# Fitting a minibinder to a Bacillales nuclease-domain protein

The exposed edge of a β-strand poses a double chemical problem. Its backbone groups need hydrogen-bond partners to replace water, while the surrounding side chains, here a mix of greasy and charged ones, need a surface that matches their shape and polarity. The target is a Phage-Barnase-EndoU-ColicinE5/D-RelE like nuclease 3 domain-containing protein from Bacillales, and the binder is a 79-residue minibinder.

Target sequence: MFDKMKRIAVEAVNATNPVNLIYGTVTKAKPIEIEIHSKLKLTEEFLDIAEHLTRHERIVTIEHQESANRELGDKTEIDKLNTTYPSSSYKHNYVKLIFEDGLKKGEKVILVRMQGGHKFLVFDRYREGKKIWSYPQNQ

Starting binder: GRPLRVPFTTEDGRELEADLELDDDDGPIESIEVFVFPLDSLTLDRIEAIADAVEDEPNVVLYALVVDGLAVVVVLRFQ

Predicted starting complex, target first:
């Protein structure tokens, strides 16, 4: 009886809070395998991977306009190769960007489990608060 | 990785096989347990209950797989 009441209470909590967020670690990249709860490895058929965590592509327009207020990451080889500046403005329509970098072994991820299915969505990577990567300033 | 094939029988008598790839660092296998569920019945609370049951055991690894439309949890204990 006590164990039955405990199971009923847990099931009732899950019914009222259908979304679960779980931290995991990638233990294999191909085929994908993710460990949760320090001991349980989820195999590929339990996982959906958010597209931005896979190799994917986007069609973009790349546009640069000359500006006195250029910021970190705005430099181009055109601006560096000549001491005489023609206009450095340019626009490239319909450029394909390929994002090569999928999930790798050792990466920390956030998983989302929706009520009513067997799949976990691998939603994003995360970093511990003390291990913050930053974009270089004033290269 | 080290391949491992784990045979099991369902409650309705089907003989199936779970294919695993173990880490090279895992030692010799001491025991294997297999739990079989309907695919949509392996809830988060069941996963947590199984993990909690072995929480204090050293050298235990669990795998969740799909075999023939079933959710299969394999519990491996290493020496």
């Amino acid at each position: 009886m006590f164990d039955k009441m405990k199971r009923i209470a847990v099931e009732a909590v899950n019914a009222t809070n259908p979304v679960n967020l779980i931290y995991g670690t990638v233990t294999k990249a191909k085929p994908i395998e993710i460990e949760i709860h320090s001991k349980l490895k989820l195999t590929e058929e339990f996982l959906d991977i958010a597209e931005h965590l896979t190799r994917h592509e986007r069609i973009v327009t790349i546009e640069h306009q000359e500006s006195a207020n250029r910021e970190l990451g705005d430099k181009t080889e055109i601006d560096k190769l000549n001491t005489t500046y023609p206009s450095s403005s340019y626009k490239h329509n319909y450029v394909k960007l390929i994002f090569e970098d999928g999930l790798k072994k050792g990466e920390k991820v956030i998983l989302v489990r929706m009520q009513g299915g067997h799949k976990f969505l691998v939603f994003d990577r995360y970093r511990e608060g003390k291990k913050i990567w930053s974009y270089p300033q004033n290269q | 990785g080290r391949p491992l094939r784990v045979p099991f029988t369902t409650e309705d008598g089907r003989e199936l096989e779970a294919d695993l790839e173990l880490d090279d660092d895992d030692g010799p296998i001491e025991s294997i347990e297999v739990f079989v569920f309907p695919l949509d019945s392996l809830t988060l609370d069941r996963i947590e209950a199984i993990a909690d049951a072995v929480e204090d055991e050293p050298n235990v690894v669990l795998y969740a797989l799909v075999v023939d439309g079933l959710a299969v949890v394999v519990v491996l204990r290493f020496q």

All structures and binding changes described here are computational predictions, not experimental observations.

At the start, binder strand 4 pairs with the target backbone: Leu62 bonds to target Lys39 and Lys41, and Ala64 to target Lys41 and Thr43. Binder helix 1 rests against a patch that includes target Leu40, Phe46 and Phe120. Each trial is compared with the incumbent, the best design so far. Residues belong to the binder unless marked as the target's.

## The paired strand and the neighbouring helix

Trial 1. Does D23Y+V61W+V66D make the binder bind the target better?

Result: No, it is predicted to bind far worse. In the incumbent, Val61 lies against target Lys41 and Val66 against target Glu45 and Phe46, while loop residue Asp23 has no lasting contact. The variant cannot be placed reliably. An aspartate beside a glutamate and an aromatic ring is a plausible liability, but the three mutations cannot be separated.

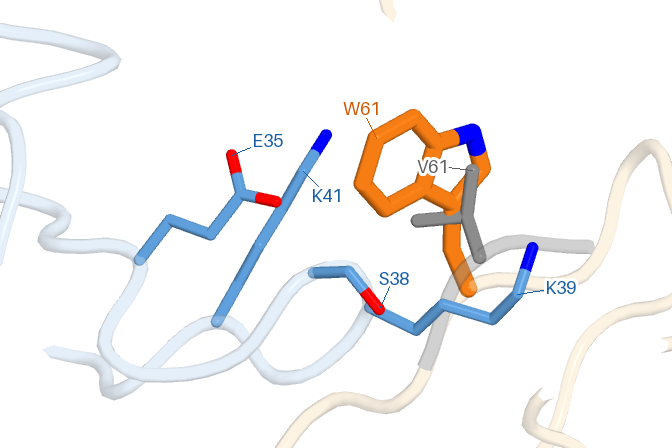
V61W near target Glu35, Ser38, Lys39 and Lys41, with the old side chain gray, the new one orange and target residues blue. Only one of the repeated predictions is pictured each time, with dashes for its possible hydrogen bonds; the text counts only contacts that most of the models share.

Trial 2. Does L39T+D40S+E48K weaken the interaction?

Result: Yes, the modelled interaction weakens greatly. Loop residue Leu39 originally meets target His118, Asp40 grazes target Gly117 and His118, and helix residue Glu48 rests on target His37. No dependable pose emerges for the variant. Shrinking the leucine or reversing the glutamate's charge could each contribute.

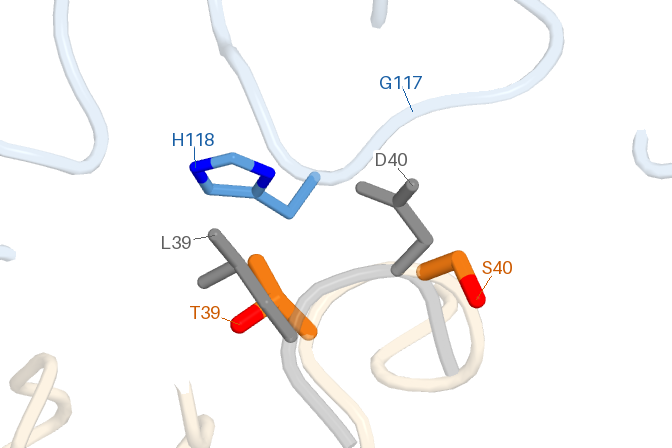
L39T+D40S beside target Gly117 and His118.

Trial 3. Does D40E+L44H+E48Q lose or gain affinity relative to the incumbent?

Result: It loses predicted affinity. In the helix, Leu44 covers target Asn20, Ile22 and Phe120. His44 keeps the last of these, meets target Arg113, and bonds to the backbone of target Met114 and Gly117. Gln48 hydrogen-bonds to target His37, and Glu40 finds no steady partner. The added hydrogen bonds may not repay the cost of taking polar groups out of water.

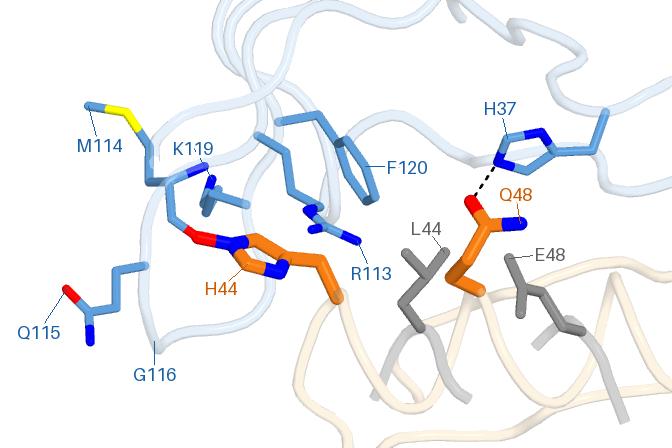
L44H+E48Q with target His37, Arg113, Met114 and Phe120.

Trial 4. Would E21D+Y63F+L65E disrupt binding?

Result: Yes, computed binding is severely disrupted. Glu21, on strand 2, forms a salt bridge with target Lys28, while Tyr63 and Leu65 on strand 4 touch target Lys41 and Thr43, respectively. The variant's placement is uncertain, so the shorter acid, the missing hydroxyl and the new charge all remain suspects.

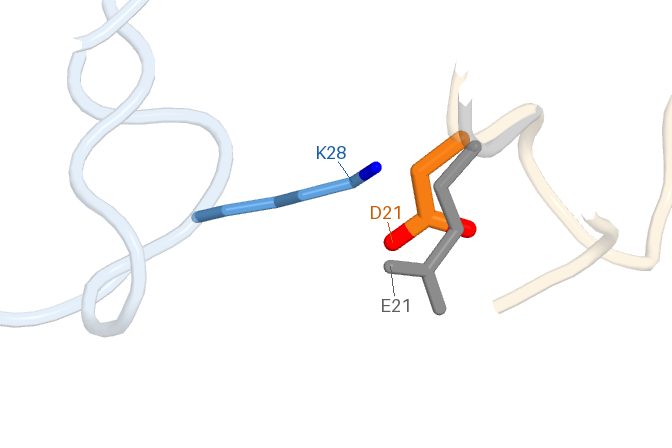
E21D near target Lys28, with the variant laid onto the earlier design's pose.

Trial 5. Does L44D+D45H+V66K improve binding?

Result: No, predicted binding is much worse. Leu44 and Val66 supply nonpolar contacts in the incumbent, whereas helix residue Asp45 only brushes target Val10 and Asn14. Charges may be costly next to target Phe120 and Phe46, though there is no trustworthy pose to support this.

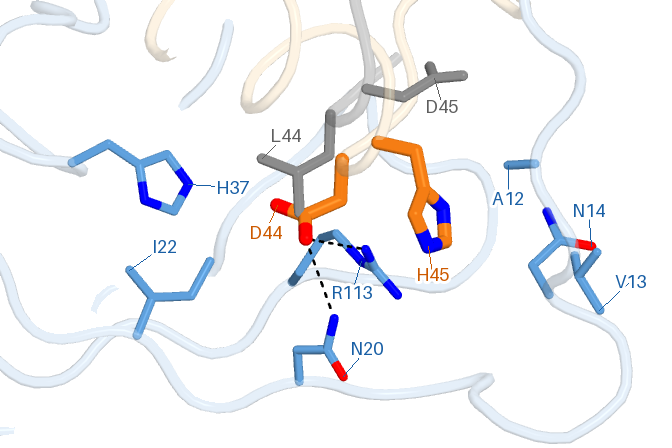
L44D+D45H near target Asn14, Asn20, Ile22 and Arg113.

## The loops and the contacts around target Leu40

Trial 6. Does S41G weaken the interaction?

Result: No, the interaction is predicted to tighten, and this variant becomes the incumbent. Neither serine nor glycine at this loop position holds a steady target contact, so contacts do not explain the gain. Glycine may permit a backbone conformation that eases the turn into helix 1.

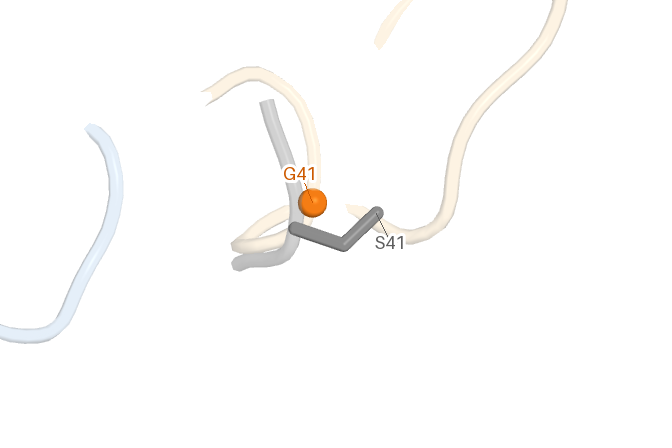
S41G, with no target residue close enough to be drawn.

Trial 7. Does L62Y lose or gain affinity?

Result: It loses a great deal of predicted affinity. Like leucine, Tyr62 bonds to the backbone of target Lys39 and Lys41 and lies against target Lys39 and Leu40. Val60 and Val75 even add contacts with target Met1 and Phe2. These contacts do not account for the loss, but a broad, rigid ring may fit poorly where the strands meet.

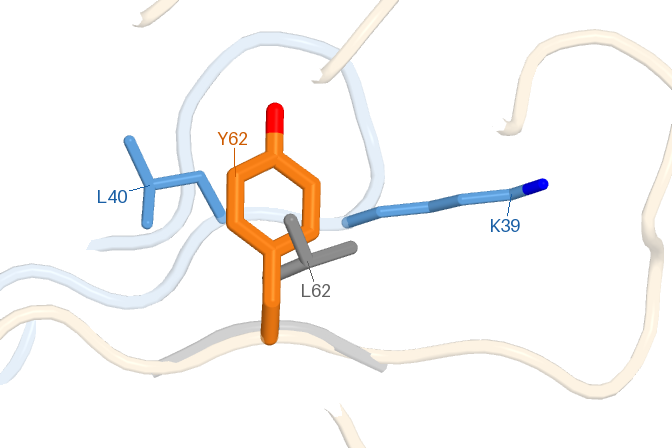
L62Y beside target Lys39 and Leu40, with the old binder laid onto the new pose.

Trial 8. Would L44H disrupt binding?

Result: No, modelled binding looks undisturbed, and the incumbent stays. His44 retains target Asn20 but gives up target Ile22 and Phe120, while Glu57 picks up target Met1. Leucine's greasy contacts thus seem dispensable. The loss in trial 3 may therefore involve its other mutations, although histidine sits differently there.

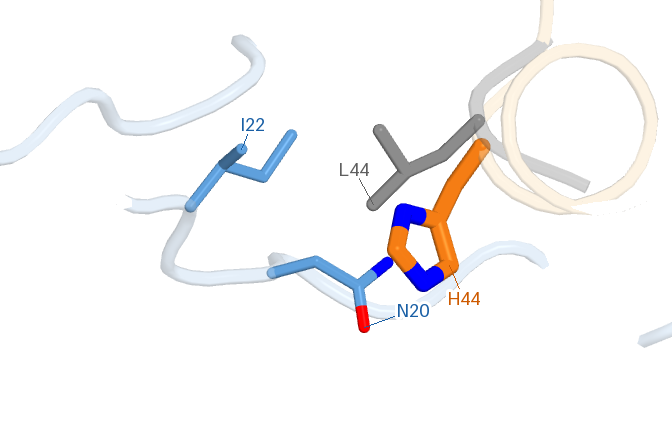
L44H near target Asn20 and Ile22, with the old binder laid onto the new pose.

Trial 9. Does L39N+D40N+I47Y make the binder bind better?

Result: No, it is expected to bind far worse. Asn39 loses leucine's contact with target His118, and Asn40 merely grazes that residue, whereas Asp40 rested on target Gly117. In the helix, Tyr47 touches target Leu40 and Phe120 as isoleucine did, but the binder shifts and Leu42 loses its backbone hydrogen bond to target Arg113. Either a more polar loop or a bulkier helix face could be responsible.

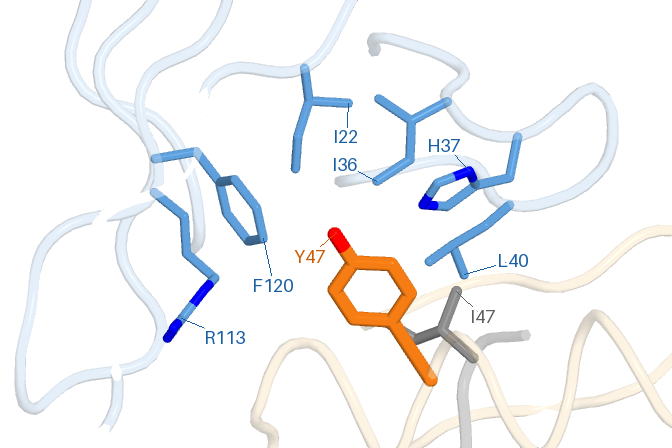
I47Y among target Ile22, His37, Leu40 and Phe120.

Trial 10. Does L62K weaken the interaction?

Result: No, the predicted interaction is essentially unaffected, and Leu62 is retained. Lys62 preserves the strand pairing, touches target Leu40 and hydrogen-bonds to the backbone of target Ser38. Ala64 also gains contact with target Leu40. Lysine's flexible hydrocarbon stem can probably stand in for leucine in a way that tyrosine's ring cannot.

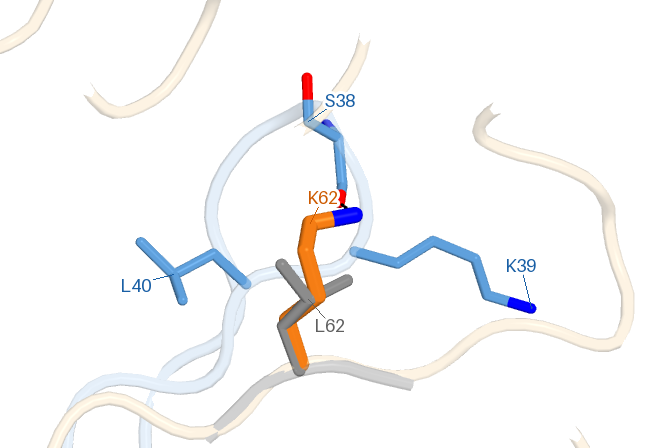
L62K beside target Ser38, Lys39 and Leu40.

Trial 11. Is affinity lost or gained with E57A+V60I+L62Y?

Result: Computed affinity falls sharply. Both loop position 57 and strand position 62 lose their backbone hydrogen bonds to target Lys39, and Ile60 loses valine's faint contact with it. Tyr62 still pairs with target Lys41. Since L62Y is damaging alone, it may suffice to explain this result.

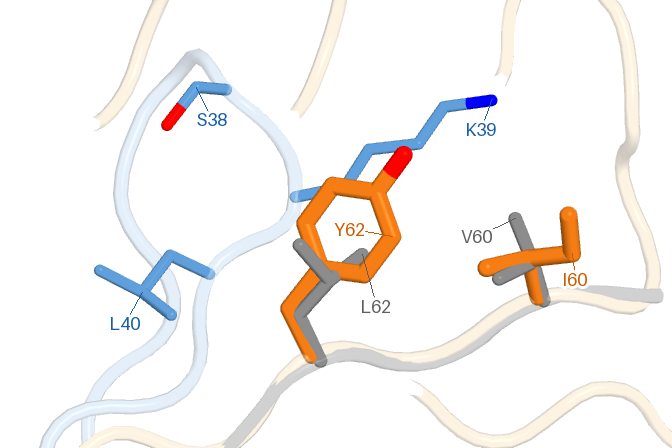
V60I+L62Y near target Ser38, Lys39 and Leu40, with the old binder laid onto the new pose.

Trial 12. Would L44A+V54I+E57Y disrupt binding?

Result: Yes, binding is predicted to be badly disrupted. The binder shifts, and Ala44 leaves target Asn20 and Ile22 for target Arg113 and Gly117, keeping target Phe120. At the helix end, Ile54 presses on target Met5 and Lys39, where valine only grazed the lysine, and Tyr57 adds target Met1. However, Leu42 loses its bond to target Arg113, and Leu62 its packing against target Lys39. The new contacts may come at the price of a poorer overall fit.

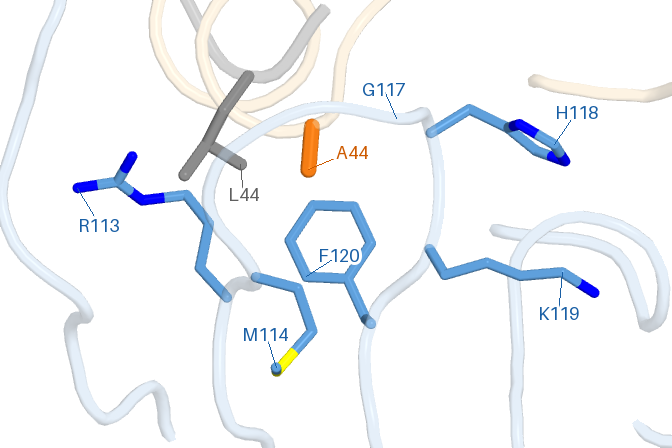
L44A near target Arg113, Gly117 and Phe120, with the old binder laid onto the new pose.

## The helix face toward target His37, Arg113 and Phe120

Trial 13. Does T43A+D45Q+V61T make the binder bind better?

Result: Yes, predicted binding goes up, and all three mutations join S41G in the incumbent. Gln45 reaches target Asn17, whereas aspartate had no stable partner. Position 43 trades a glancing contact with target Arg113 for one with target His118, and Thr61 lies on target Lys41 as the similarly shaped valine did.

The binder also settles differently. Leu39 gains target Phe46, Leu44 leaves target Asn20 and gains target His118 and Lys119, and Leu42 releases target Phe46 and Arg113. This reseating may underlie the gain, but no single mutation can take the credit.

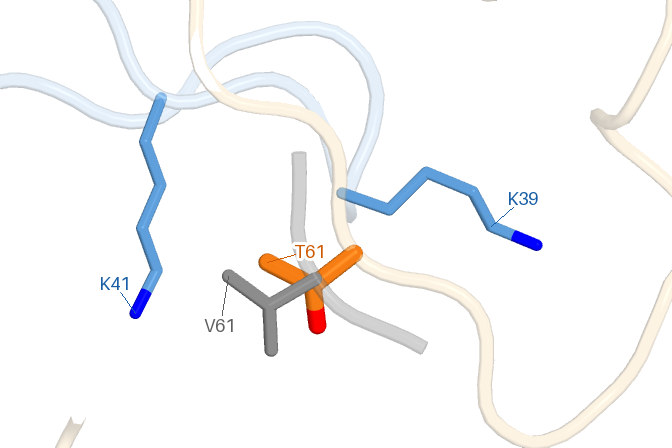
V61T beside target Lys39 and Lys41.

Trial 14. Does L44I weaken the interaction?

Result: No, the modelled interaction is about the same, so the incumbent stands. Isoleucine keeps leucine's contacts with target His118, Lys119 and Phe120 and adds target Arg113, while Gln45 loses target Asn17. This spot appears insensitive to where the side chain branches.

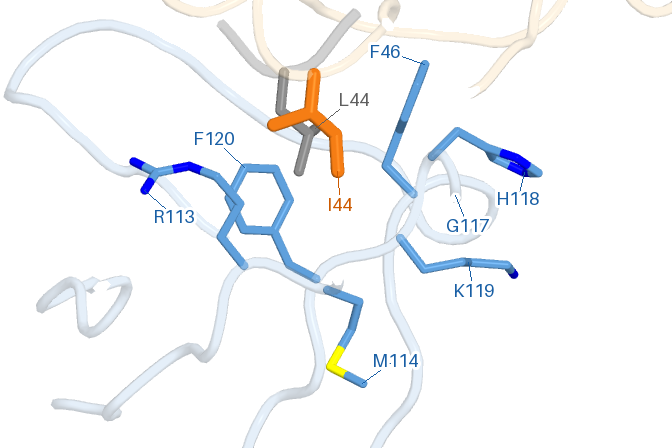
L44I with target Arg113, His118, Lys119 and Phe120.

Trial 15. Does E48Y+E57R+V60S lose or gain affinity?

Result: It loses affinity in the prediction. The incumbent's Glu48 now hydrogen-bonds to target His37 and forms a salt bridge with target Arg113. Tyr48 replaces these bonds with broad packing across target Ile36, His37, Leu40, Arg113 and Phe120. Positions 57 and 60 keep their contacts with target Lys39, while Gln45 and Ala51 lose target Asn17 and Leu40. Losing glutamate's polar bonds is a plausible cause, though it is not isolated here.

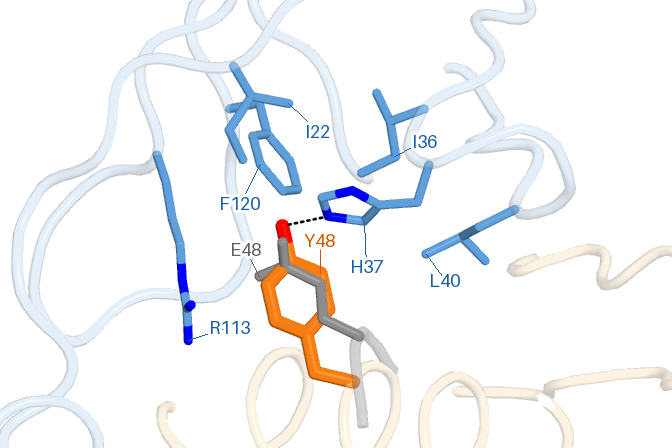
E48Y among target Ile36, His37, Leu40, Arg113 and Phe120.

Trial 16. Would L44R disrupt binding?

Result: No, computed binding looks undisturbed, and Leu44 stays. Arg44 lies against target Arg113, His118 and Phe120 and hydrogen-bonds to the backbone of target Met114, Gly116, Gly117 and Lys119. Gln45 again loses target Asn17. The new bonds may be offset by the cost of desolvating and ordering a long, charged side chain near other positive charges.

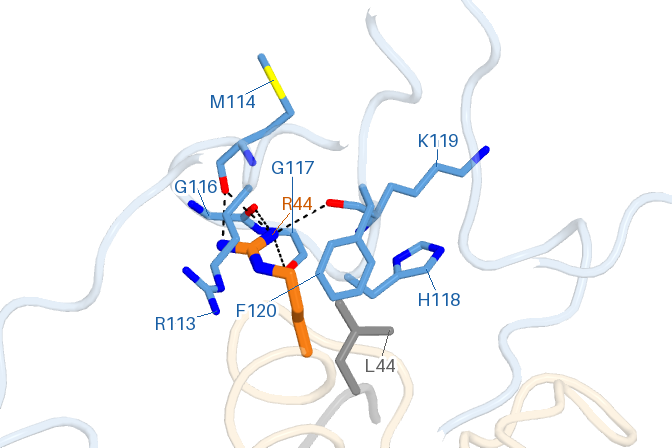
L44R beside target Arg113, Met114, Gly116, Gly117 and Lys119.

Trial 17. Does E48D improve binding?

Result: No, the variant is predicted to bind worse. Aspartate keeps the salt bridge with target Arg113 but loses both the hydrogen bond and the packing with target His37. Leu44 gains target Phe46, while Gln45 and Ala51 lose target Asn17 and Leu40. With the charge unchanged, glutamate's extra methylene seems to matter, probably by letting it reach both partners.

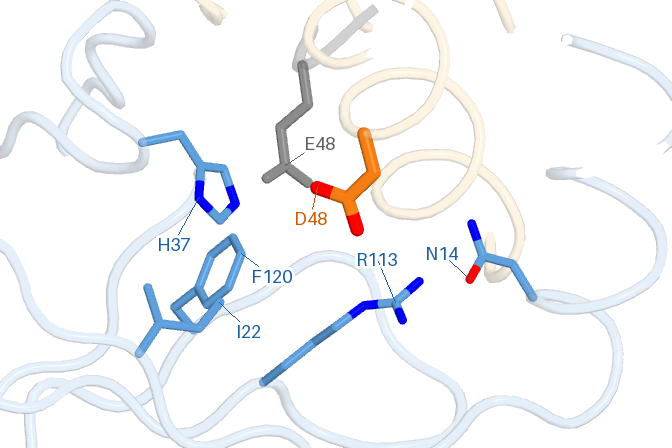
E48D near target His37, Arg113 and Phe120.

Trial 18. Does I47L weaken the interaction?

Result: No, the predicted interaction is essentially unchanged, and Ile47 is kept. Isoleucine touches target Leu40 and Phe46, whereas leucine touches only the phenylalanine. An aliphatic side chain of the same size apparently serves about as well.

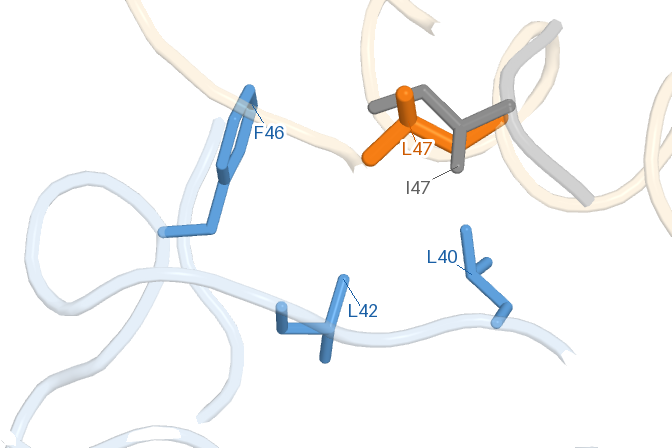
I47L with target Leu40, Leu42 and Phe46.

## The whole interface

The best design comes from trial 13 and carries S41G+T43A+D45Q+V61T. It is predicted to bind far better than the starting binder, and its interface is modelled with confidence.

Final binder: GRPLRVPFTTEDGRELEADLELDDDDGPIESIEVFVFPLDGLALQRIEAIADAVEDEPNVTLYALVVDGLAVVVVLRFQ

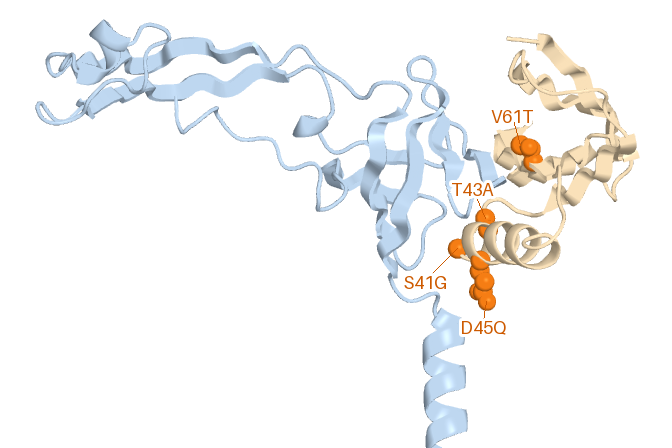
The final complex, with the target pale blue, the binder pale orange and side chains that differ from the start as orange spheres.

The predictions favor a binder strand that pairs with target Lys39, Lys41 and Thr43 through the backbone of positions 62 and 64. Position 62 accepts leucine or lysine, but tyrosine should be avoided. Thr61, Tyr63, Leu65 and Val66 add packing along this strand. Charges at 65 or 66 deserve caution, although they appear only within losing combinations.

On the helix, the predictions favor glutamate at 48, long enough to join target His37 and Arg113. Aspartate falls short, and every combination that replaces this glutamate also loses. Nonpolar Leu39, Ile47 and Ala51 together cover target Leu40 and Phe46, with leucine an acceptable alternative at 47. Position 44 is permissive: histidine, isoleucine and arginine each roughly match leucine, while aspartate and alanine occur only in combinations that fare badly.

Finally, the predictions favor glycine at 41 and the set of Ala43, Gln45 and Thr61 taken together. They give no reason to add bulk or hydrogen bonds for their own sake, especially at the expense of the strand pairing or the reach of Glu48.